Interviewer: The binder, an antibody Fv, covers a surface of strands and loops on a Bacillales acetyltransferase, where acidic side chains lie among threonines, valines and prolines.

The target is: MFAVLKGALVFSVKTSSAGRLSRIAGKLSVKNKGELIIGRNVSFQGKPFPSSVSVEKGARLTIGDNVFFNYGLDIGCTHSITIGSNTIIGPMVNVIDSNFHPVDVEDRSRSKTIVIEENVWIGRGAVILPGVTVGAGSVVAAGSIVTRDIPPSVLAGGTPAKVIREIKVPGEWIRRYN

The starting design is: VH: QVQLQESGPGLVAPSQSLSITCTVSGFEDDDPSINWVRQPPGKGLEWLGMILTEEFIYYNSALKSRLSISKDNSKSQVFLKMNSLHTDDTARYYCARAERFVPLYWGQGTTLTVSS VL: DIVLTQSPASLSASVGETVTITCRASGNIGNRLAWYQQKQGKSPQLLVYYGTNLNDGVPSRFSGSGSGTQYSLKINSLQPEDFGSYYCQHYYKRSSTFGGGTKLEIK

Computed backbone of the complex, before any changes:
Amino acid sequence: MFAVLKGALVFSVKTSSAGRLSRIAGKLSVKNKGELIIGRNVSFQGKPFPSSVSVEKGARLTIGDNVFFNYGLDIGCTHSITIGSNTIIGPMVNVIDSNFHPVDVEDRSRSKTIVIEENVWIGRGAVILPGVTVGAGSVVAAGSIVTRDIPPSVLAGGTPAKVIREIKVPGEWIRRYN
Amino acid sequence: QVQLQESGPGLVAPSQSLSITCTVSGFEDDDPSINWVRQPPGKGLEWLGMILTEEFIYYNSALKSRLSISKDNSKSQVFLKMNSLHTDDTARYYCARAERFVPLYWGQGTTLTVSS
Amino acid sequence: DIVLTQSPASLSASVGETVTITCRASGNIGNRLAWYQQKQGKSPQLLVYYGTNLNDGVPSRFSGSGSGTQYSLKINSLQPEDFGSYYCQHYYKRSSTFGGGTKLEIK
Repeated sequence: MFAVLKGALVFSVKTSSAGRLSRIAGKLSVKNKGELIIGRNVSFQGKPFPSSVSVEKGARLTIGDNVFFNYGLDIGCTHSITIGSNTIIGPMVNVIDSNFHPVDVEDRSRSKTIVIEENVWIGRGAVILPGVTVGAGSVVAAGSIVTRDIPPSVLAGGTPAKVIREIKVPGEWIRRYN
Repeated sequence: QVQLQESGPGLVAPSQSLSITCTVSGFEDDDPSINWVRQPPGKGLEWLGMILTEEFIYYNSALKSRLSISKDNSKSQVFLKMNSLHTDDTARYYCARAERFVPLYWGQGTTLTVSS
Repeated sequence: DIVLTQSPASLSASVGETVTITCRASGNIGNRLAWYQQKQGKSPQLLVYYGTNLNDGVPSRFSGSGSGTQYSLKINSLQPEDFGSYYCQHYYKRSSTFGGGTKLEIK
């Protein structure tokens, strides 16, 4: 009830569109200069550590239905980030599609867009780098650094993250935080 | 940076088998995701299959019984094999490296003609 | 198996016009839809992925839209270099198909 009311108040002012029953517990900083679309029943935890969402001018952040964000979240959207429905984001996860200065002199022309598909679980402290797609139903192990695409329905982990094994889940099974 | 080159036999008789090699170069990539697509003369694109890793290989369901895709990462090569060729298999065959599960970098293609 | 029905099969337009090409899937593909341009004698080039995401280097006059089973590619203010063939492709789950294509010709 209180978290839903807080979500309604914040998102009515800070988003381009927000579905019902979205909620905020604790501290969430939302700095939206672009397009921020949030589905139904999206939950942000911001305690014990604050969470942050920023959307730069000209950027688009799209979040589906029934997505859970644990505390210490850092979303930095400078181009395009999509987070699919029924996805669970663990504590202290970074999702930043920003330009880092190049490590070498090679020109990087590929898209910075991040797509986290539906029914994904991102473990505590994982970092999702620009240009990555995490396939539907996959699990990213805690502490992973995801530098390349993750196939659907796999467990991946490590620094850099690699596929560990296939996940065998029923086709109708949906991840839920509740 | 990423370059793809298809090489194949050019001309094959009906009922025989096809083997096309896709060589991927340009920068280090230890496990490229590759799609195979063909285009008959004057017609549209037809997806044949994809290999994400050695364990994750998917085929066009209509052609599955005749297709085999494999890779040799030590040589940066991906292979398409097709059995029981028909004249309708005459097409330009492309390999394409996928990013974000979509074909992004395409080879120039190699033409296969199936004729007596 | 999911079938893509792309329309129209051909389209004539003048430079400066705005055109829309549609792609209908026989089942929900969850925005796993891409658009390609193919000029005669050349390999296909990716324009749009995940329904709406513009590939790097593609002019902003191109845009993808849609969800579920209905998708569109819109080209605002056509330029001479935009004429050619266009294909949609789904990559839902572990399979893929292309639409039948749309030939865009100069009027």

How should we read the results?

Designer: Structures and outcomes are all model predictions, so experiments might show different effects on binding. Numbering is sequential along each chain. Binder residues are marked heavy or light, and each design is compared with the reference, the best so far.

Interviewer: What does light Y50F do?

Designer: It is expected to hurt. Light Tyr50 in CDR-L2 rests against the target's Thr82, Val115 and Glu117. With Phe, the binder has no reliable placement, so the hydroxyl may matter, though the contacts don't show why.

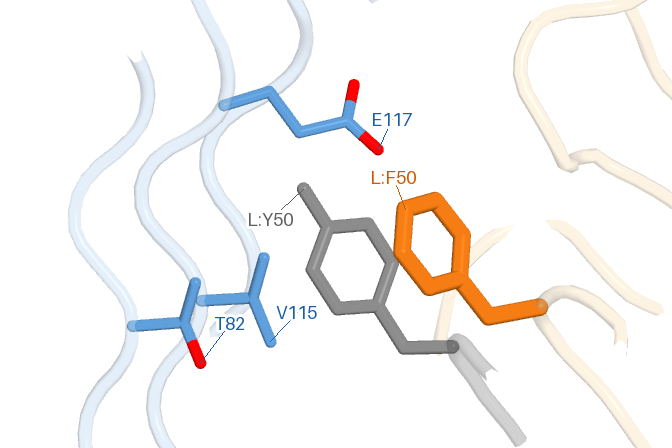
Light Y50F near target Thr82, Val115 and Glu117, with the old side chain gray, the new one orange and the target blue. Only one of the repeated predictions is pictured each time, with dashes for its possible hydrogen bonds; some don't hold up in repeat predictions, and the text doesn't count them.

Interviewer: And heavy E28Q?

Designer: It should make little difference. Neither side chain at this CDR-H1 position keeps in touch with the target.

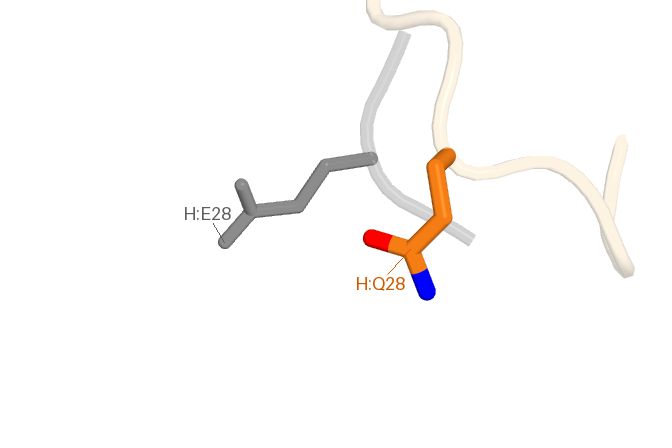
Heavy E28Q, with no target residue close enough to draw.

Interviewer: What about light R94Y?

Designer: No real change is expected. This CDR-L3 position trades a salt bridge with target Glu166 for packing on Pro152 and a hydrogen bond to its backbone, perhaps an even exchange.

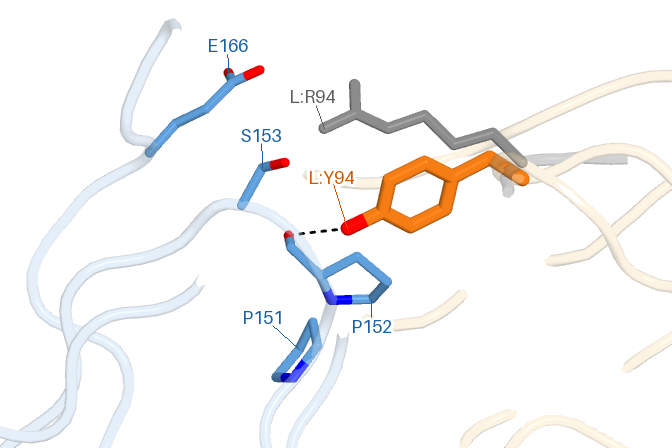
Light R94Y beside target Pro152 and Glu166.

Interviewer: Heavy D30E?

Designer: The prediction is about level. The longer acid, also in CDR-H1, still finds no lasting partner.

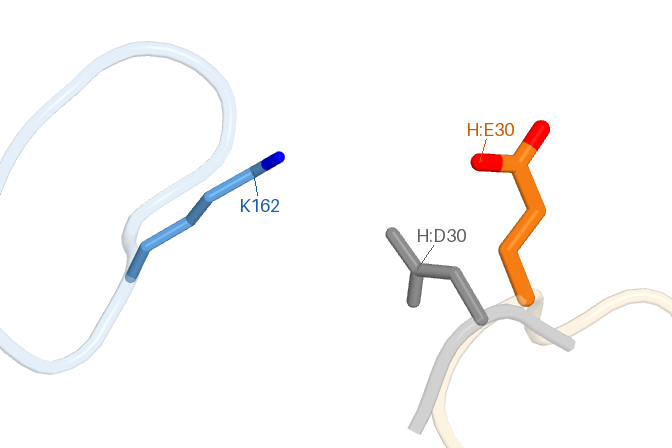
Heavy D30E near target Lys162.

Interviewer: How does heavy F101L fare?

Designer: It is expected to help, and becomes the reference. In CDR-H3, Phe spreads over the target's Thr133, Gly135 and Asp149 through Pro152, while Leu keeps only Thr133. The contacts don't explain the gain, though a smaller side chain may let the loop settle more easily.

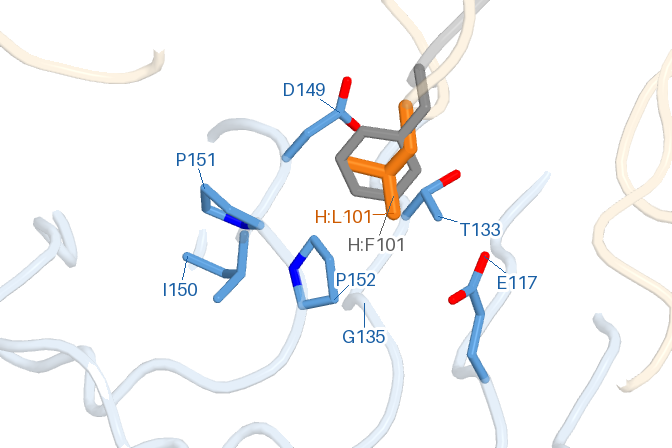
Heavy F101L by target Thr133, Gly135 and Asp149 through Pro152.

Interviewer: And light Y91L?

Designer: This one is expected to hurt badly. Light Tyr91 in CDR-L3 only grazes target Glu117, yet with Leu the complex becomes uncertain. The ring may support the surrounding loops.

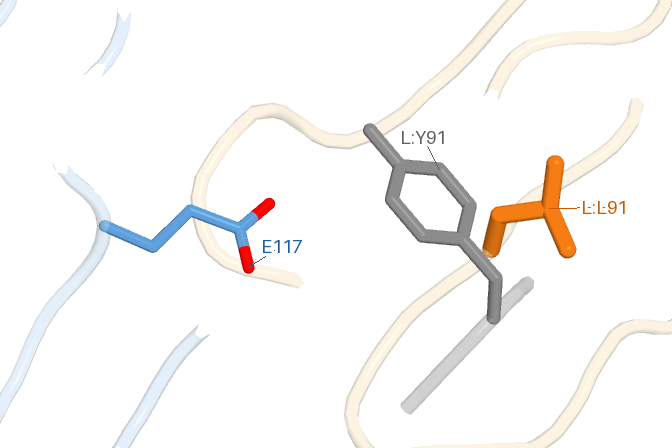
Light Y91L near target Glu117.

Interviewer: What happens with heavy R100H?

Designer: We expect it to help, so it is carried forward. Arg hydrogen-bonds to target Ser111, whereas His lies against Thr113 and Gly131 and hydrogen-bonds to Thr133. Its backbone still bonds to Asp149, now joined by that of heavy Leu101. A compact polar ring seems to suit this threonine-lined spot.

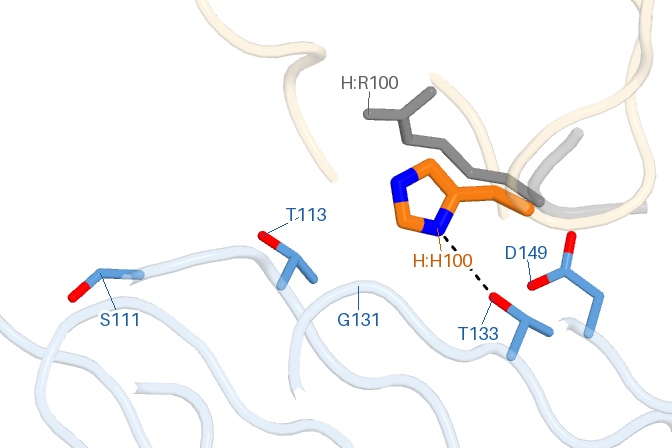
Heavy R100H among target Ser111, Thr113, Gly131, Thr133 and Asp149.

Interviewer: Take light Y50R, D56G and Y92Q together.

Designer: The combination is expected to hurt. Light Arg50 forms salt bridges with target Glu117 and Glu118 but leaves Thr82. Light positions 56 and 92 lose their faint contacts. No mutation can be blamed alone, but the added charge pairing doesn't carry this design.

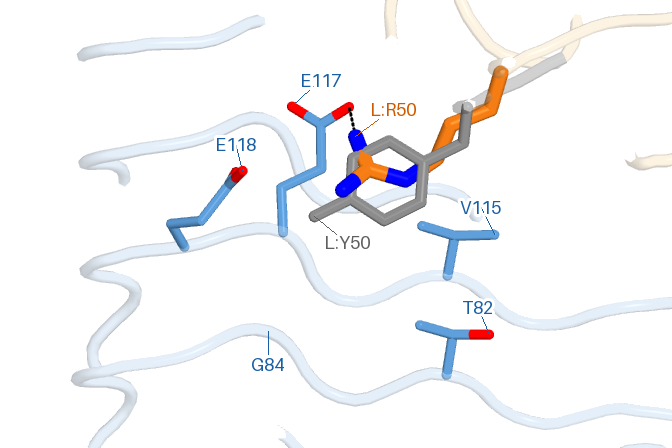
Light Y50R beside target Thr82, Val115, Glu117 and Glu118.

Interviewer: And heavy D31E with light R32W and N53S?

Designer: They are expected to hurt considerably. Light Trp32 in CDR-L1 still touches target Glu117 but cannot make Arg's salt bridges to Glu117 and Glu118, a plausible cause. Light Ser53 also loses weak contacts, while heavy Glu31, like Asp, just brushes Arg148.

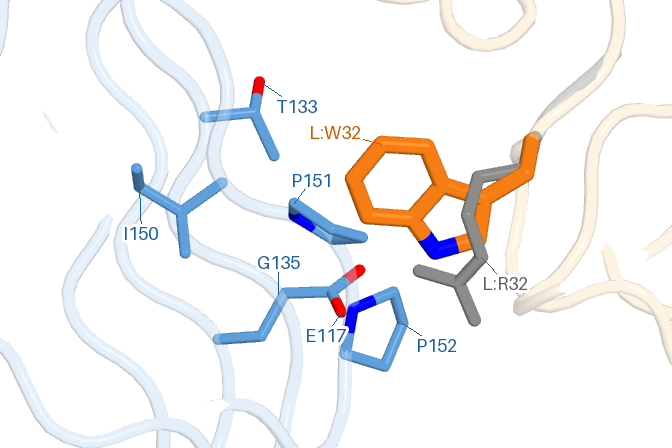
Light R32W with target Glu117, Thr133 and Pro151, the old binder laid onto the new pose.

Interviewer: What of heavy D31K, H100Y and L101I?

Designer: These are expected to hurt severely, and no dependable pose emerges. A larger ring and a side chain branched near the backbone might disturb CDR-H3's fit against target Thr133 and Asp149, while heavy Lys31 might repel Arg148. Their effects can't be separated.

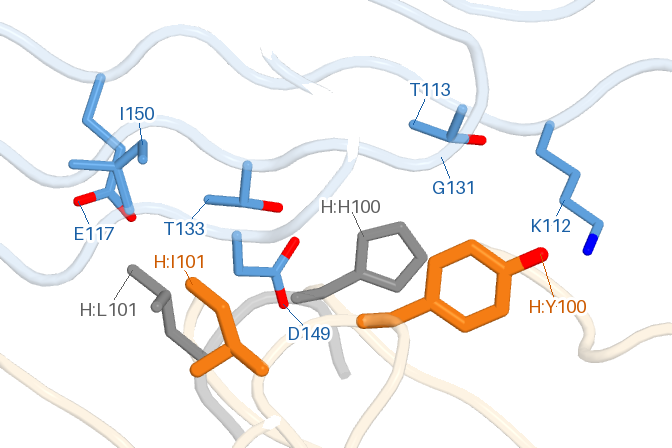
Heavy L101I and H100Y near target Thr113, Gly131, Thr133 and Asp149.

Interviewer: Heavy P32W?

Designer: It looks neutral. Neither residue engages the target steadily, and a new salt bridge from neighboring heavy Asp31 to target Lys162 brings no clear gain.

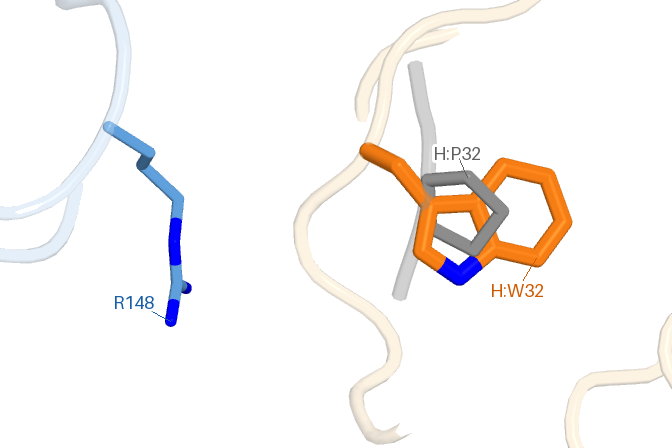
Heavy P32W near target Arg148.

Interviewer: How about heavy E99H with light R32K?

Designer: The pair is expected to help, giving a new reference. Heavy His99 removes a negative charge near target Asp149, touches Ser111 and hydrogen-bonds to the Gly131 backbone, while heavy His100 gains contact with Val132. Light Lys32 preserves the salt bridges to Glu117 and Glu118. The new contacts point toward CDR-H3, but neither mutation is tested alone.

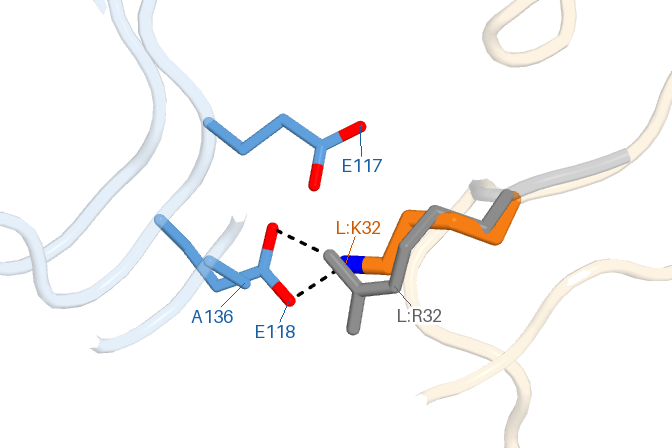
Light R32K facing target Glu117 and Glu118.

Interviewer: And light Y91V?

Designer: It is expected to hurt. Val loses the slight touch on target Glu117, light Lys32 loses its salt bridge there, and light Tyr50 loses a hydrogen bond to Glu118. Together with the Leu result, this suggests the ring positions its neighbors.

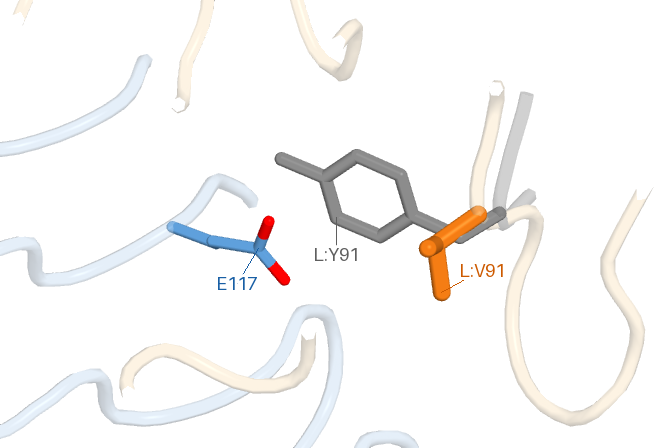
Light Y91V near target Glu117.

Interviewer: What about heavy Y58K with light G30N and R94I?

Designer: Together they are expected to help, and all are kept. Heavy Lys58 in CDR-H2 replaces a hydrogen bond to target Glu166 with a salt bridge. Light Ile94 gives up its own bridge to Glu166 and its bonds to the Pro152 and Ser153 backbone, settling against Pro152. Light Asn30 adds a hydrogen bond to Glu118. The credit belongs to the set.

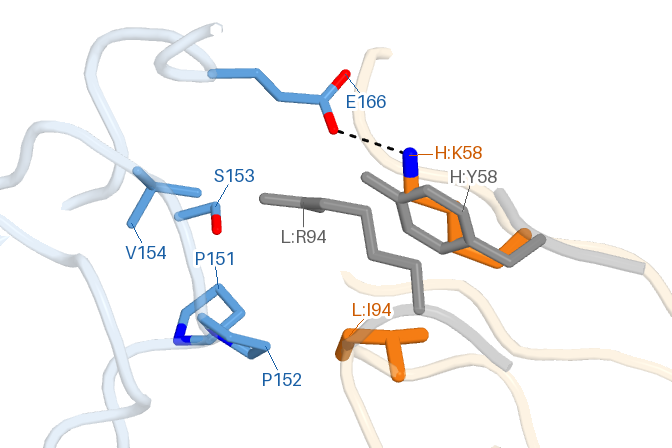
Light R94I and heavy Y58K around target Pro152, Ser153 and Glu166.

Interviewer: Heavy H100Q?

Designer: Expect it to hurt. Gln keeps the bonds to target Thr133 and Asp149 and adds backbone partners at Thr113, Gly131 and Thr133, but loses the ring's packing against Thr113, Gly131 and Val132. Close fit apparently outweighs extra hydrogen bonds here.

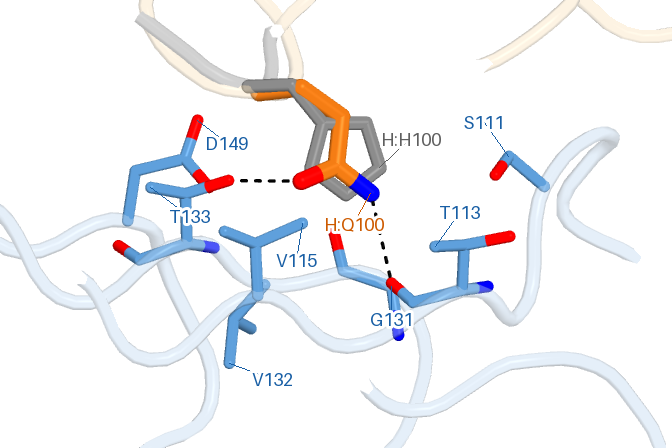
Heavy H100Q among target Thr113, Gly131, Val132 and Thr133.

Interviewer: And light K32V?

Designer: That is expected to hurt. Val still touches target Glu117 but loses the salt bridges to it and Glu118. New hydrogen bonds from light Asn31 and Tyr50 to Glu118 don't seem to compensate.

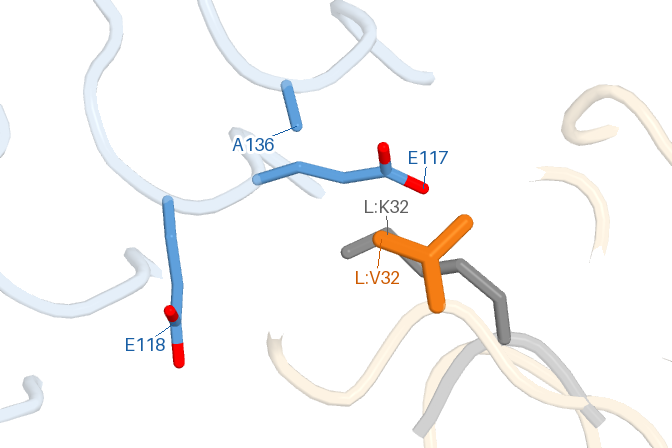
Light K32V beside target Glu117 and Glu118.

Interviewer: Which design comes out best?

Designer: The one with heavy Y58K, E99H, R100H and F101L and light G30N, R32K and R94I. It is predicted to be far better than the start, with a confidently modelled interface.

Its sequence is: VH: QVQLQESGPGLVAPSQSLSITCTVSGFEDDDPSINWVRQPPGKGLEWLGMILTEEFIKYNSALKSRLSISKDNSKSQVFLKMNSLHTDDTARYYCARAHHLVPLYWGQGTTLTVSS VL: DIVLTQSPASLSASVGETVTITCRASGNINNKLAWYQQKQGKSPQLLVYYGTNLNDGVPSRFSGSGSGTQYSLKINSLQPEDFGSYYCQHYYKISSTFGGGTKLEIK

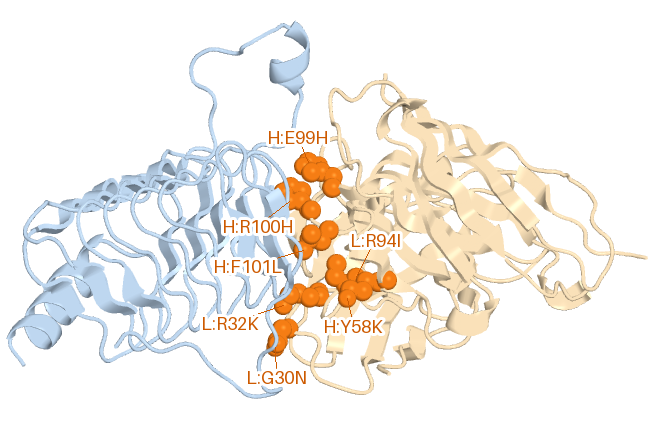
The final complex, with the target pale blue, the binder pale orange and the changed side chains as orange spheres.

Interviewer: So what does this target want?

Designer: The predictions favor a compact CDR-H3, with His at heavy 100 against target Thr113 and Gly131 through Thr133, Leu at heavy 101, and backbone bonds to Asp149. They favor a positive side chain at light 32 for Glu117 and Glu118, Tyr at light 50 over Thr82 and Val115, and Tyr at light 91, probably as support.

Heavy His99, heavy Lys58, light Asn30 and light Ile94 are favored only as parts of combinations. Heavy Leu52 and Phe56 provide hydrophobic cover around target Pro151, though neither is varied, and the lone CDR-H1 mutations change little.

The predictions argue against removing the charge at light 32, replacing light Tyr50, putting aliphatic residues at light 91, or trading the packing of heavy His100 for more hydrogen bonds.